A binder for the dinitrogenase iron-molybdenum cofactor biosynthesis protein of Ruminococcus faces a chemically mixed site, where strands, loops and helices set hydrophobic side chains among acidic and basic ones. Covering the former risks stripping water from the latter without offering a partner in return.

The target sequence is: MIYKIAFASSDGENINEHFGAAKKFYIAEIDTEKDDYDIGGHVDVKPSCNGGQHEVSGFAAALDALGDVSAVVAQRAGPGAKKYIEEQGIRVYQIPLSIEQALCLLMEEKQWEVDKWRSHTKN

The starting nanobody (VHH) is: QVQLQESGGGLVQPGGSLRLSCAASGFSLLALAMSWVRQAPGEGREWVSYIFGFTGATYYADSVKGRFTIARDNVKNTLYLLMDSLKSDDTAVYYCARSTNLNPEEFYLDDFDVWGQGTQVTVSS

Here is the predicted structure of the unmutated complex.
């Protein structure tokens, strides 16, 4: 199975952005059959917490830009954003570490089995 | 399945001590953050203590600091709350909870995604 994780990051190394303020998300793919991962490129998004009044539509636009991700990882995510994302079947983690450290943590515990992450089958 | 089960509550006199236990199944206490949360009769839930799973760093609400100790046993996958110098104000149902928020500076009740059923602590003469 393939699990896709979006990391809110300005530098591609550290999870240093709040979900609502992030301009970039780096996409990693976990291959559970090989017990391995690959960090691809990033997706540019408009910040979703840009003045308050359109936060829900901003969350929806950000998620549409991310595609079919299984989880979102940010330094922080506000309760409204977290609720909205999780209602779409996407797990939210708030982890103020490097992307590599977060991947090691999540993979060691197989969080996709614990939290019922959405998965993708290879063709 | 992910589960948390508290035990060890009971009736104790003021100034007494009590140890609560929380057995975790379906996940490791090392992976995420764990907390004790309490709810007094007729009140909302109040955060009590927090342990960051990866580093083991601990944090306490001001109301319990110096009296309560959060601890864990990684072999038994069990969380503990050691309560000393108990007061009547400590009377509550105590819950253990898991958090997907690993920020040590801010704790939100909405960040807890797994809750135990609670154990009653009553401090009375």
């Amino acid at each position: 199975m393939i699990y896709k994780i979006a990391f809110a990051s300005s530098d591609g190394e550290n999870i240093n952005e709040h979900f609502g303020a992030a301009k970039k998300f780096y996409i990693a793919e976990i291959d559970t059959e090989k017990d391995d991962y690959d960090i691809g490129g990033h997706v540019d998004v408009k910040p979703s917490c840009n003045g308050g009044q359109h936060e829900v539509s901003g969350f929806a636009a950000a998620l549409d830009a991310l595609g079919d991700v299984s989880a979102v990882v940010a330094q922080r995510a506000g309760p409204g954003a977290k609720k909205y994302i999780e209602e779409q079947g996407i797990r939210v983690y708030q982890i103020p570490l490097s992307i590599e450290q977060a991947l090691c943590l999540l993979m060691e515990e197989k969080q996709w089995e614990v939290d019922k992450w959405r998965s993708h089958t290879k063709n | 399945q992910v589960q948390l089960q508290e035990s060890g509550g009971g009736l104790v006199q003021p100034g007494g001590s009590l140890r609560l236990s929380c057995a975790a199944s379906g996940f490791s206490l090392l992976a995420l953050a764990m907390s004790w949360v309490r709810q007094a009769p007729g009140e909302g839930r109040e955060w009590v203590s927090y342990i960051f799973g990866f580093t083991g760093a601990t944090y306490y609400a001001d109301s319990v600091k110096g009296r309560f100790t959060i601890a864990r046993d990684n072999v038994k996958n069990t969380l503990y709350l050691l309560m000393d110098s108990l007061k009547s104000d400590d009377t509550a149902v105590y819950y253990c909870a898991r958090s997907t928020n690993l920020n040590p500076e801010e704790f939100y009740l909405d960040d807890f995604d797994v809750w135990g059923q609670g154990t009653q602590v009553t401090v009375s003469s």

Nothing here has been assayed; all structures and effects on binding are computed. Numbering is sequential along each chain and follows no antibody scheme. Residues belong to the binder unless marked as the target's, and each round is compared with the baseline, the best design so far.

## Round 1: Charges in CDR3

On the matter of R98→W/T100→E/E106→Y, predicted binding suffers. The swaps trade charged side chains for aromatic ones and put an acid at position 100, all in CDR3, the third binding loop. Neither the start nor the variant can be placed reliably on the target, so contacts offer no explanation.

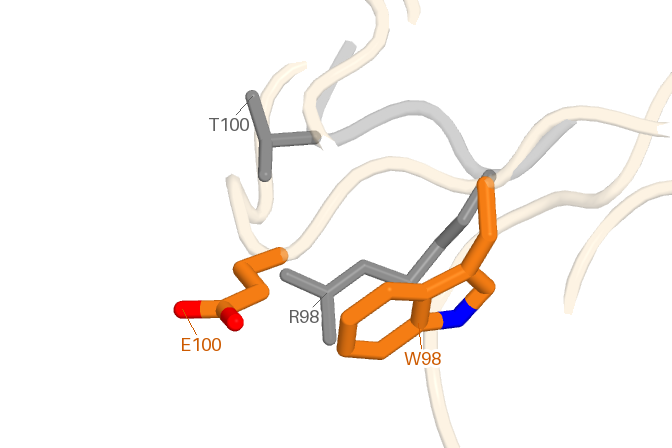
R98→W and T100→E, with the old binder laid onto the new pose, old side chains gray and new ones orange; target residues, blue in close-ups, are too distant to draw here. Throughout, dashed lines are the polar contacts of just the one model drawn; some don't hold up in repeat predictions, and the text doesn't count them.

## Round 2: Small polar residues in CDR3

The thing to know about T100→M/N103→S is that it weakens the modelled interaction. Methionine removes a hydroxyl and serine shortens a polar side chain. Hydrogen bonding may suffer, but the pose is too uncertain to tell.

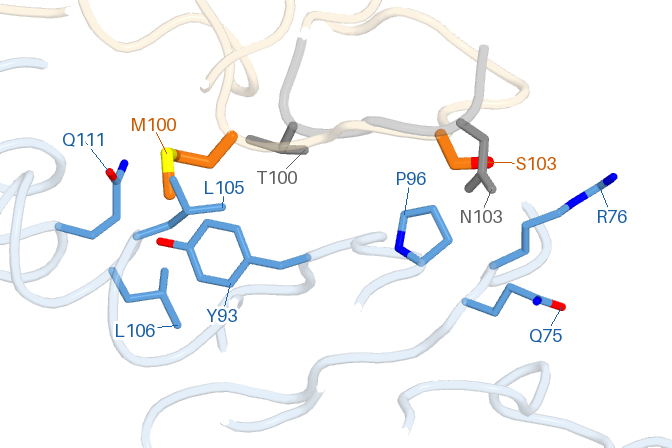
T100→M and N103→S, with target residues including Q75, R76, Y93 and P96.

## Round 3: Position 103 alone

Set against the baseline, N103→Y underperforms in predicted binding. This isolates the cost of exchanging a compact CDR3 amide for a large ring, although no dependable pose shows why.

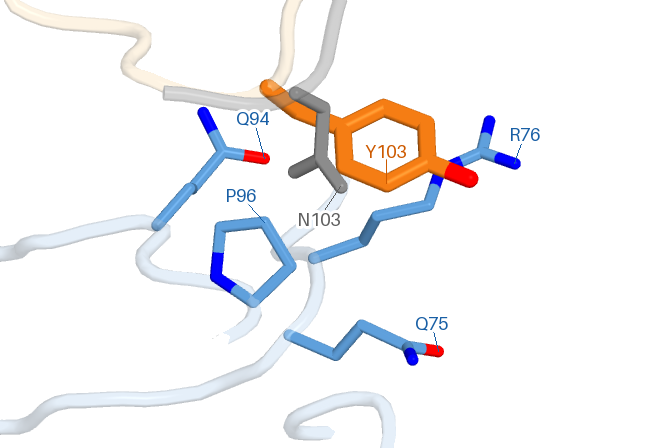
N103→Y, with target Q75, R76, Q94 and P96.

## Round 4: Redistributing bulk

L30→Y/L102→S/E106→W probably impairs binding, according to the model. CDR1 gains a ring, while CDR3 trades a leucine for a small hydroxyl side chain and an acid for an indole. The binding geometry stays unresolved, and no single swap can be blamed.

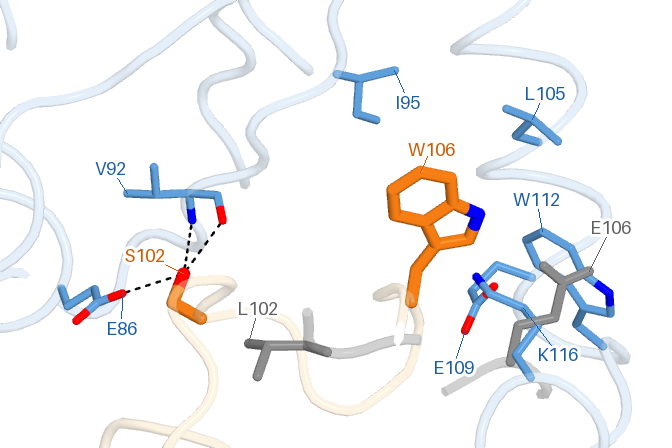
L102→S and E106→W, with the old binder laid onto the new pose and target residues including V92, I95, L105 and E109.

## Round 5: Backbone freedom and aspartates

With L32→P/D111→S/D113→G, computed binding goes down. Proline restricts the CDR1 backbone, while CDR3 loses negative charge and gains a flexible glycine. There are no trustworthy contacts to show which change matters.

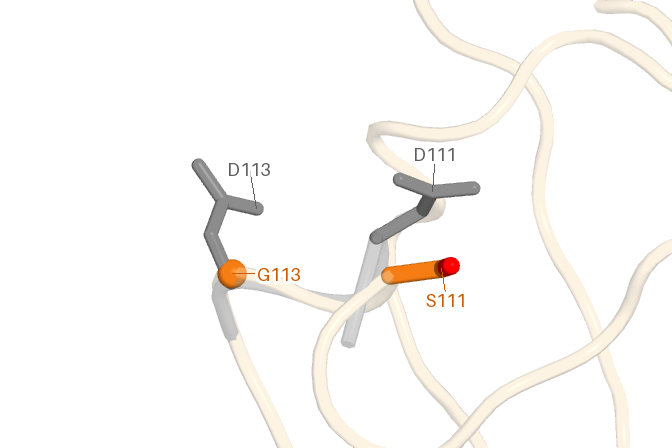
D111→S and D113→G, with the old binder laid onto the new pose and no target residue near enough to draw.

## Round 6: More hydrophobic loops

The A31→V/L102→F/N103→L variant is expected to be a weaker binder than the baseline. Extra nonpolar surface in CDR1 and CDR3 does not settle the nanobody into a defined position.

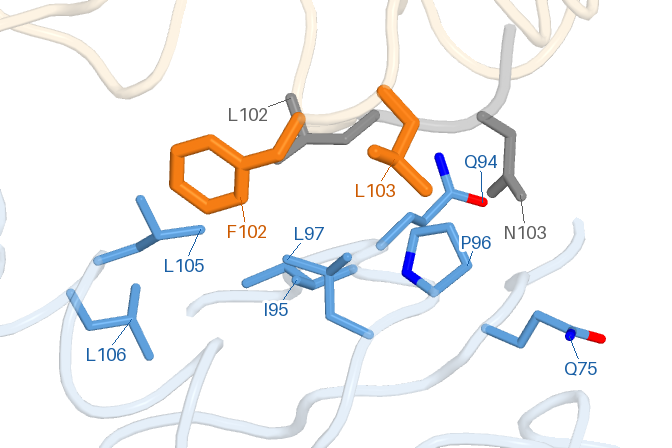
L102→F and N103→L, with target residues including Q94, I95 and P96.

## Round 7: Leucines 32 and 102

As for L32→Y/L102→T, predicted binding suffers. Hydroxyl-bearing side chains replace leucines in CDR1 and CDR3, again without an interpretable pose. The starting design remains the baseline.

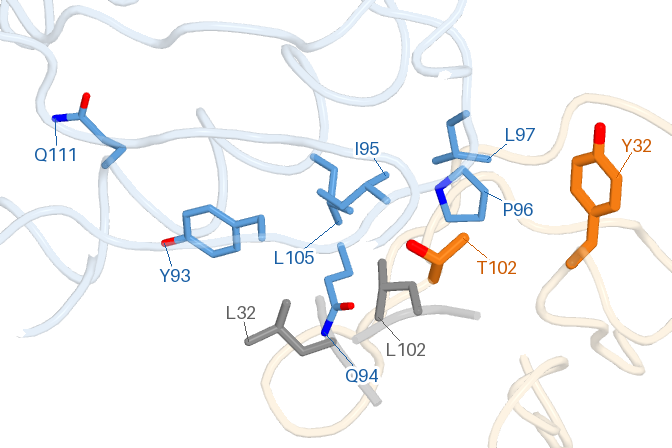
L32→Y and L102→T, with target residues including Y93, Q94 and I95.

## Round 8: The CDR3 proline

P104→E greatly strengthens the modelled interaction and enters the baseline. The nanobody now adopts a credible pose, yet E104 makes no persistent contact with the target. The benefit is therefore probably indirect: removing proline frees a backbone torsion and restores an amide hydrogen, which may let neighbouring residues fit. The new charge could also contribute.

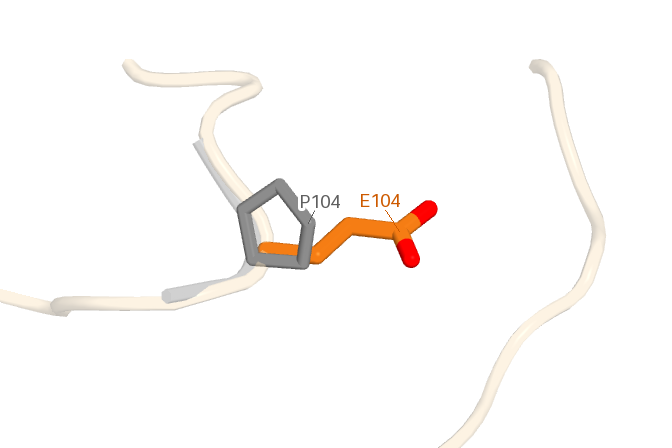
P104→E, with no target residue near enough to draw.

## Round 9: Positions 30 and 52

L30→R/F52→N outperforms the baseline in the prediction, and both swaps are carried forward. Neither position, in CDR1 and CDR2 respectively, engages the target steadily before or after. Elsewhere, F27 comes to rest against target V114, and R98 forms a salt bridge with target D115. These gains seem to outweigh D113 approaching the like-charged target D115 and D110 losing a backbone hydrogen bond to target K82. Credit cannot be divided between the swaps.

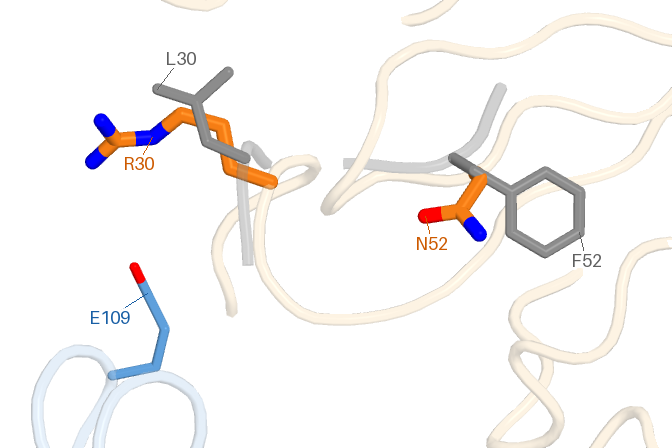
L30→R and F52→N, with target E109.

## Round 10: The middle of CDR3

N101→H/N103→Q/E105→Y is predicted to impair binding severely. In the baseline, N101 lies against target Q94, and E105 grazes target R76. N103 hydrogen-bonds to the backbone of target Q75 while nestling against target R76 and P96. The variant has no reliable pose, perhaps because larger side chains cannot reproduce this fit.

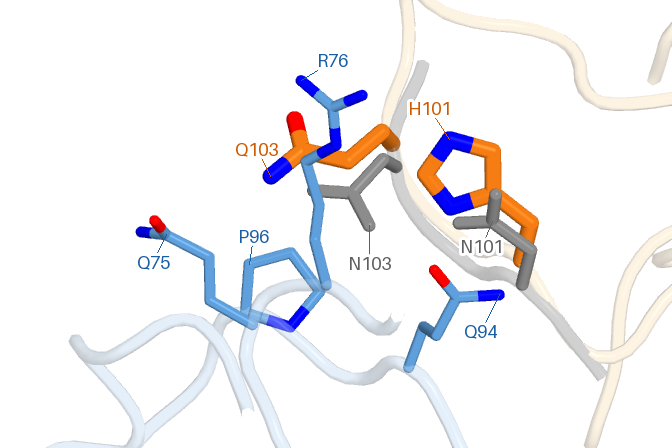
N101→H and N103→Q, with target Q75, R76, Q94 and P96.

## Round 11: Arginine or lysine

What happens with R98→K is that computed binding goes down. This CDR3 arginine pairs with target D115, despite the nearby positive charge of target R91; lysine only brushes target E109, Q111 and V114. F27 also leaves target V114. New packing of F27 and L32 against target E109, and a salt bridge from E105 to target R76, apparently fail to compensate. Since charge is conserved, arginine's reach and forked guanidinium group probably matter.

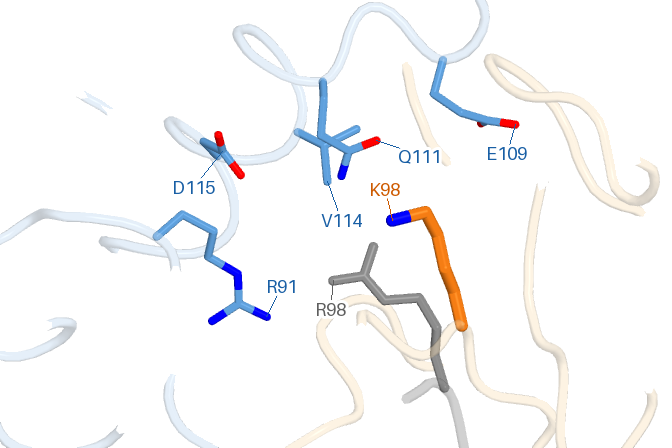
R98→K, with target R91, E109, Q111, V114 and D115.

## Round 12: Larger residues at 31 and 103

The A31→R/N103→Y variant is modelled as a far weaker binder than the baseline. In CDR1, A31 rests against target E109, whereas R31 forms a salt bridge with target E108. Y103 leans on target Q94, giving up asparagine's hydrogen bond and packing. The pose shifts: L32, R98 and T100 engage target E109, while V2 and F27 leave target V114 and F54 leaves target L105. Round 3 casts suspicion on the tyrosine, though the arginine may share responsibility.

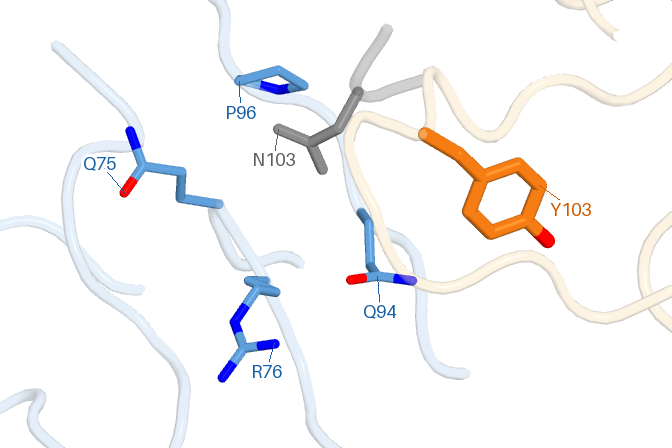
N103→Y, with target Q75, R76, Q94 and P96.

## Round 13: Moving an arginine in CDR1

In the case of S28→R/R30→Y, predicted binding suffers. Where S28 skims target E109, R28 makes a backbone hydrogen bond to it and a salt bridge with target E108; position 30 still has no steady partner. F54 also meets target Q101, and hydrogen bonds link R98 to target Q111 and D110 to target K82. D113 even escapes the like charge of target D115. However, R98 loses target D115 and F27 loses target V114, as in round 11, suggesting that these contacts are worth more than their replacements.

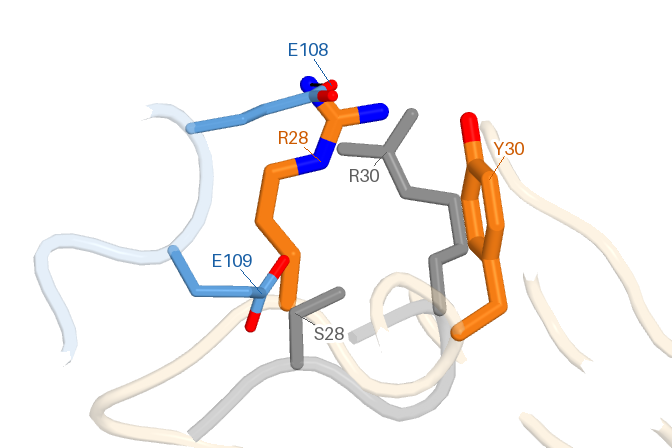
S28→R and R30→Y, with target E108 and E109.

## Round 14: Positions 102 and 103

L102→A/N103→L is expected to impair binding greatly. In the baseline, L102 pairs its backbone with that of target Q94 and lies against target I95. Alanine offers much less hydrophobic surface, and leucine at 103 lacks the amide that bonds to target Q75. Either change could explain why the pose becomes uncertain.

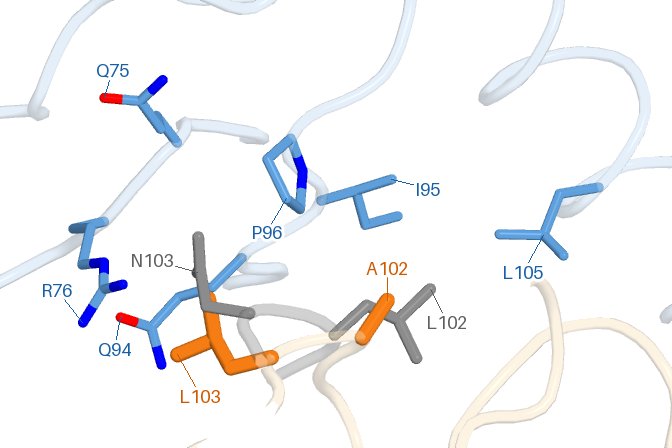
L102→A and N103→L, with target residues including Q75, Q94, I95 and P96.

## Round 15: Conservative swaps in CDR2 and CDR3

Compared with the baseline, F54→Y/E105→D/D110→E comes out ahead in predicted binding and is carried forward. Y54 keeps phenylalanine's packing against target L97 and L105. The shorter D105 turns a glancing contact with target R76 into a salt bridge, and the longer E110 turns one with target K82 into a backbone hydrogen bond. Better polar geometry is a plausible cause, but no swap is tested alone.

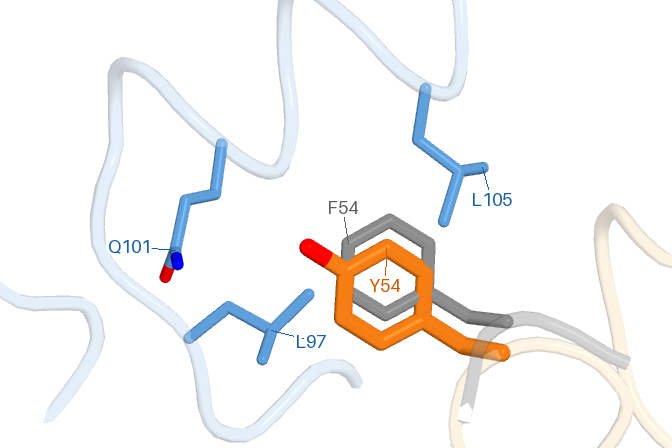
F54→Y, with target L97, Q101 and L105.

## Round 16: Positions 100 and 111

With T100→L/D111→T, computed binding falls sharply. L100 retains threonine's packing on target Y93 and its backbone pairing with target Q94, but has no hydroxyl to bond to the backbone of target V92. T111 loses aspartate's hydrogen bond to target Q94. Side-chain hydrogen bonds from CDR3 to this strand thus appear important, though their separate worth is unknown.

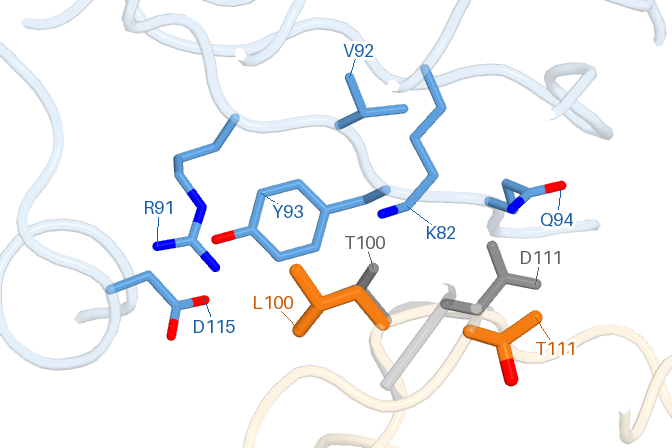
T100→L and D111→T, with target residues including V92, Y93 and Q94.

## What the target favors

The best design overall is that of round 15, carrying L30→R/F52→N/F54→Y/P104→E/E105→D/D110→E. Its interface is modelled with confidence, and its predicted binding far exceeds that of the start.

Its sequence is: QVQLQESGGGLVQPGGSLRLSCAASGFSLRALAMSWVRQAPGEGREWVSYINGYTGATYYADSVKGRFTIARDNVKNTLYLLMDSLKSDDTAVYYCARSTNLNEDEFYLEDFDVWGQGTQVTVSS

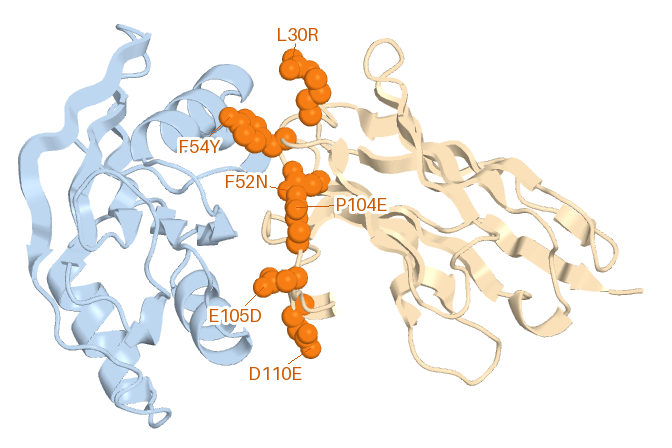
The final complex, with the target pale blue, the binder pale orange and side chains that differ from the start as orange spheres.

The predictions favor a CDR3 that pairs with the target strand around Q94 through the backbones of positions 100 and 102. The preferred side chains are a small hydroxyl-bearing threonine at 100, leucine at 102 against target I95, compact amides at 101 and 103, and a hydrogen-bonding aspartate at 111. Most of these preferences are inferred from combined swaps, but every variant replacing N103 fares worse. At 104, glutamate is strongly favored over proline.

Around this core, the predictions favor arginine at 98 facing target D115, and aspartates at 105 and 113 facing target R76 and R91. Nonpolar surfaces complete the interface: V2 and F27 on target V114, L32 on target Y93, Y108 on target P79, and a ring at 54 over target L97 and L105. They argue against enlarging position 103, stripping polar groups from the strand contacts, and gaining a salt bridge to target E108 at the expense of the contacts around target V114 and D115.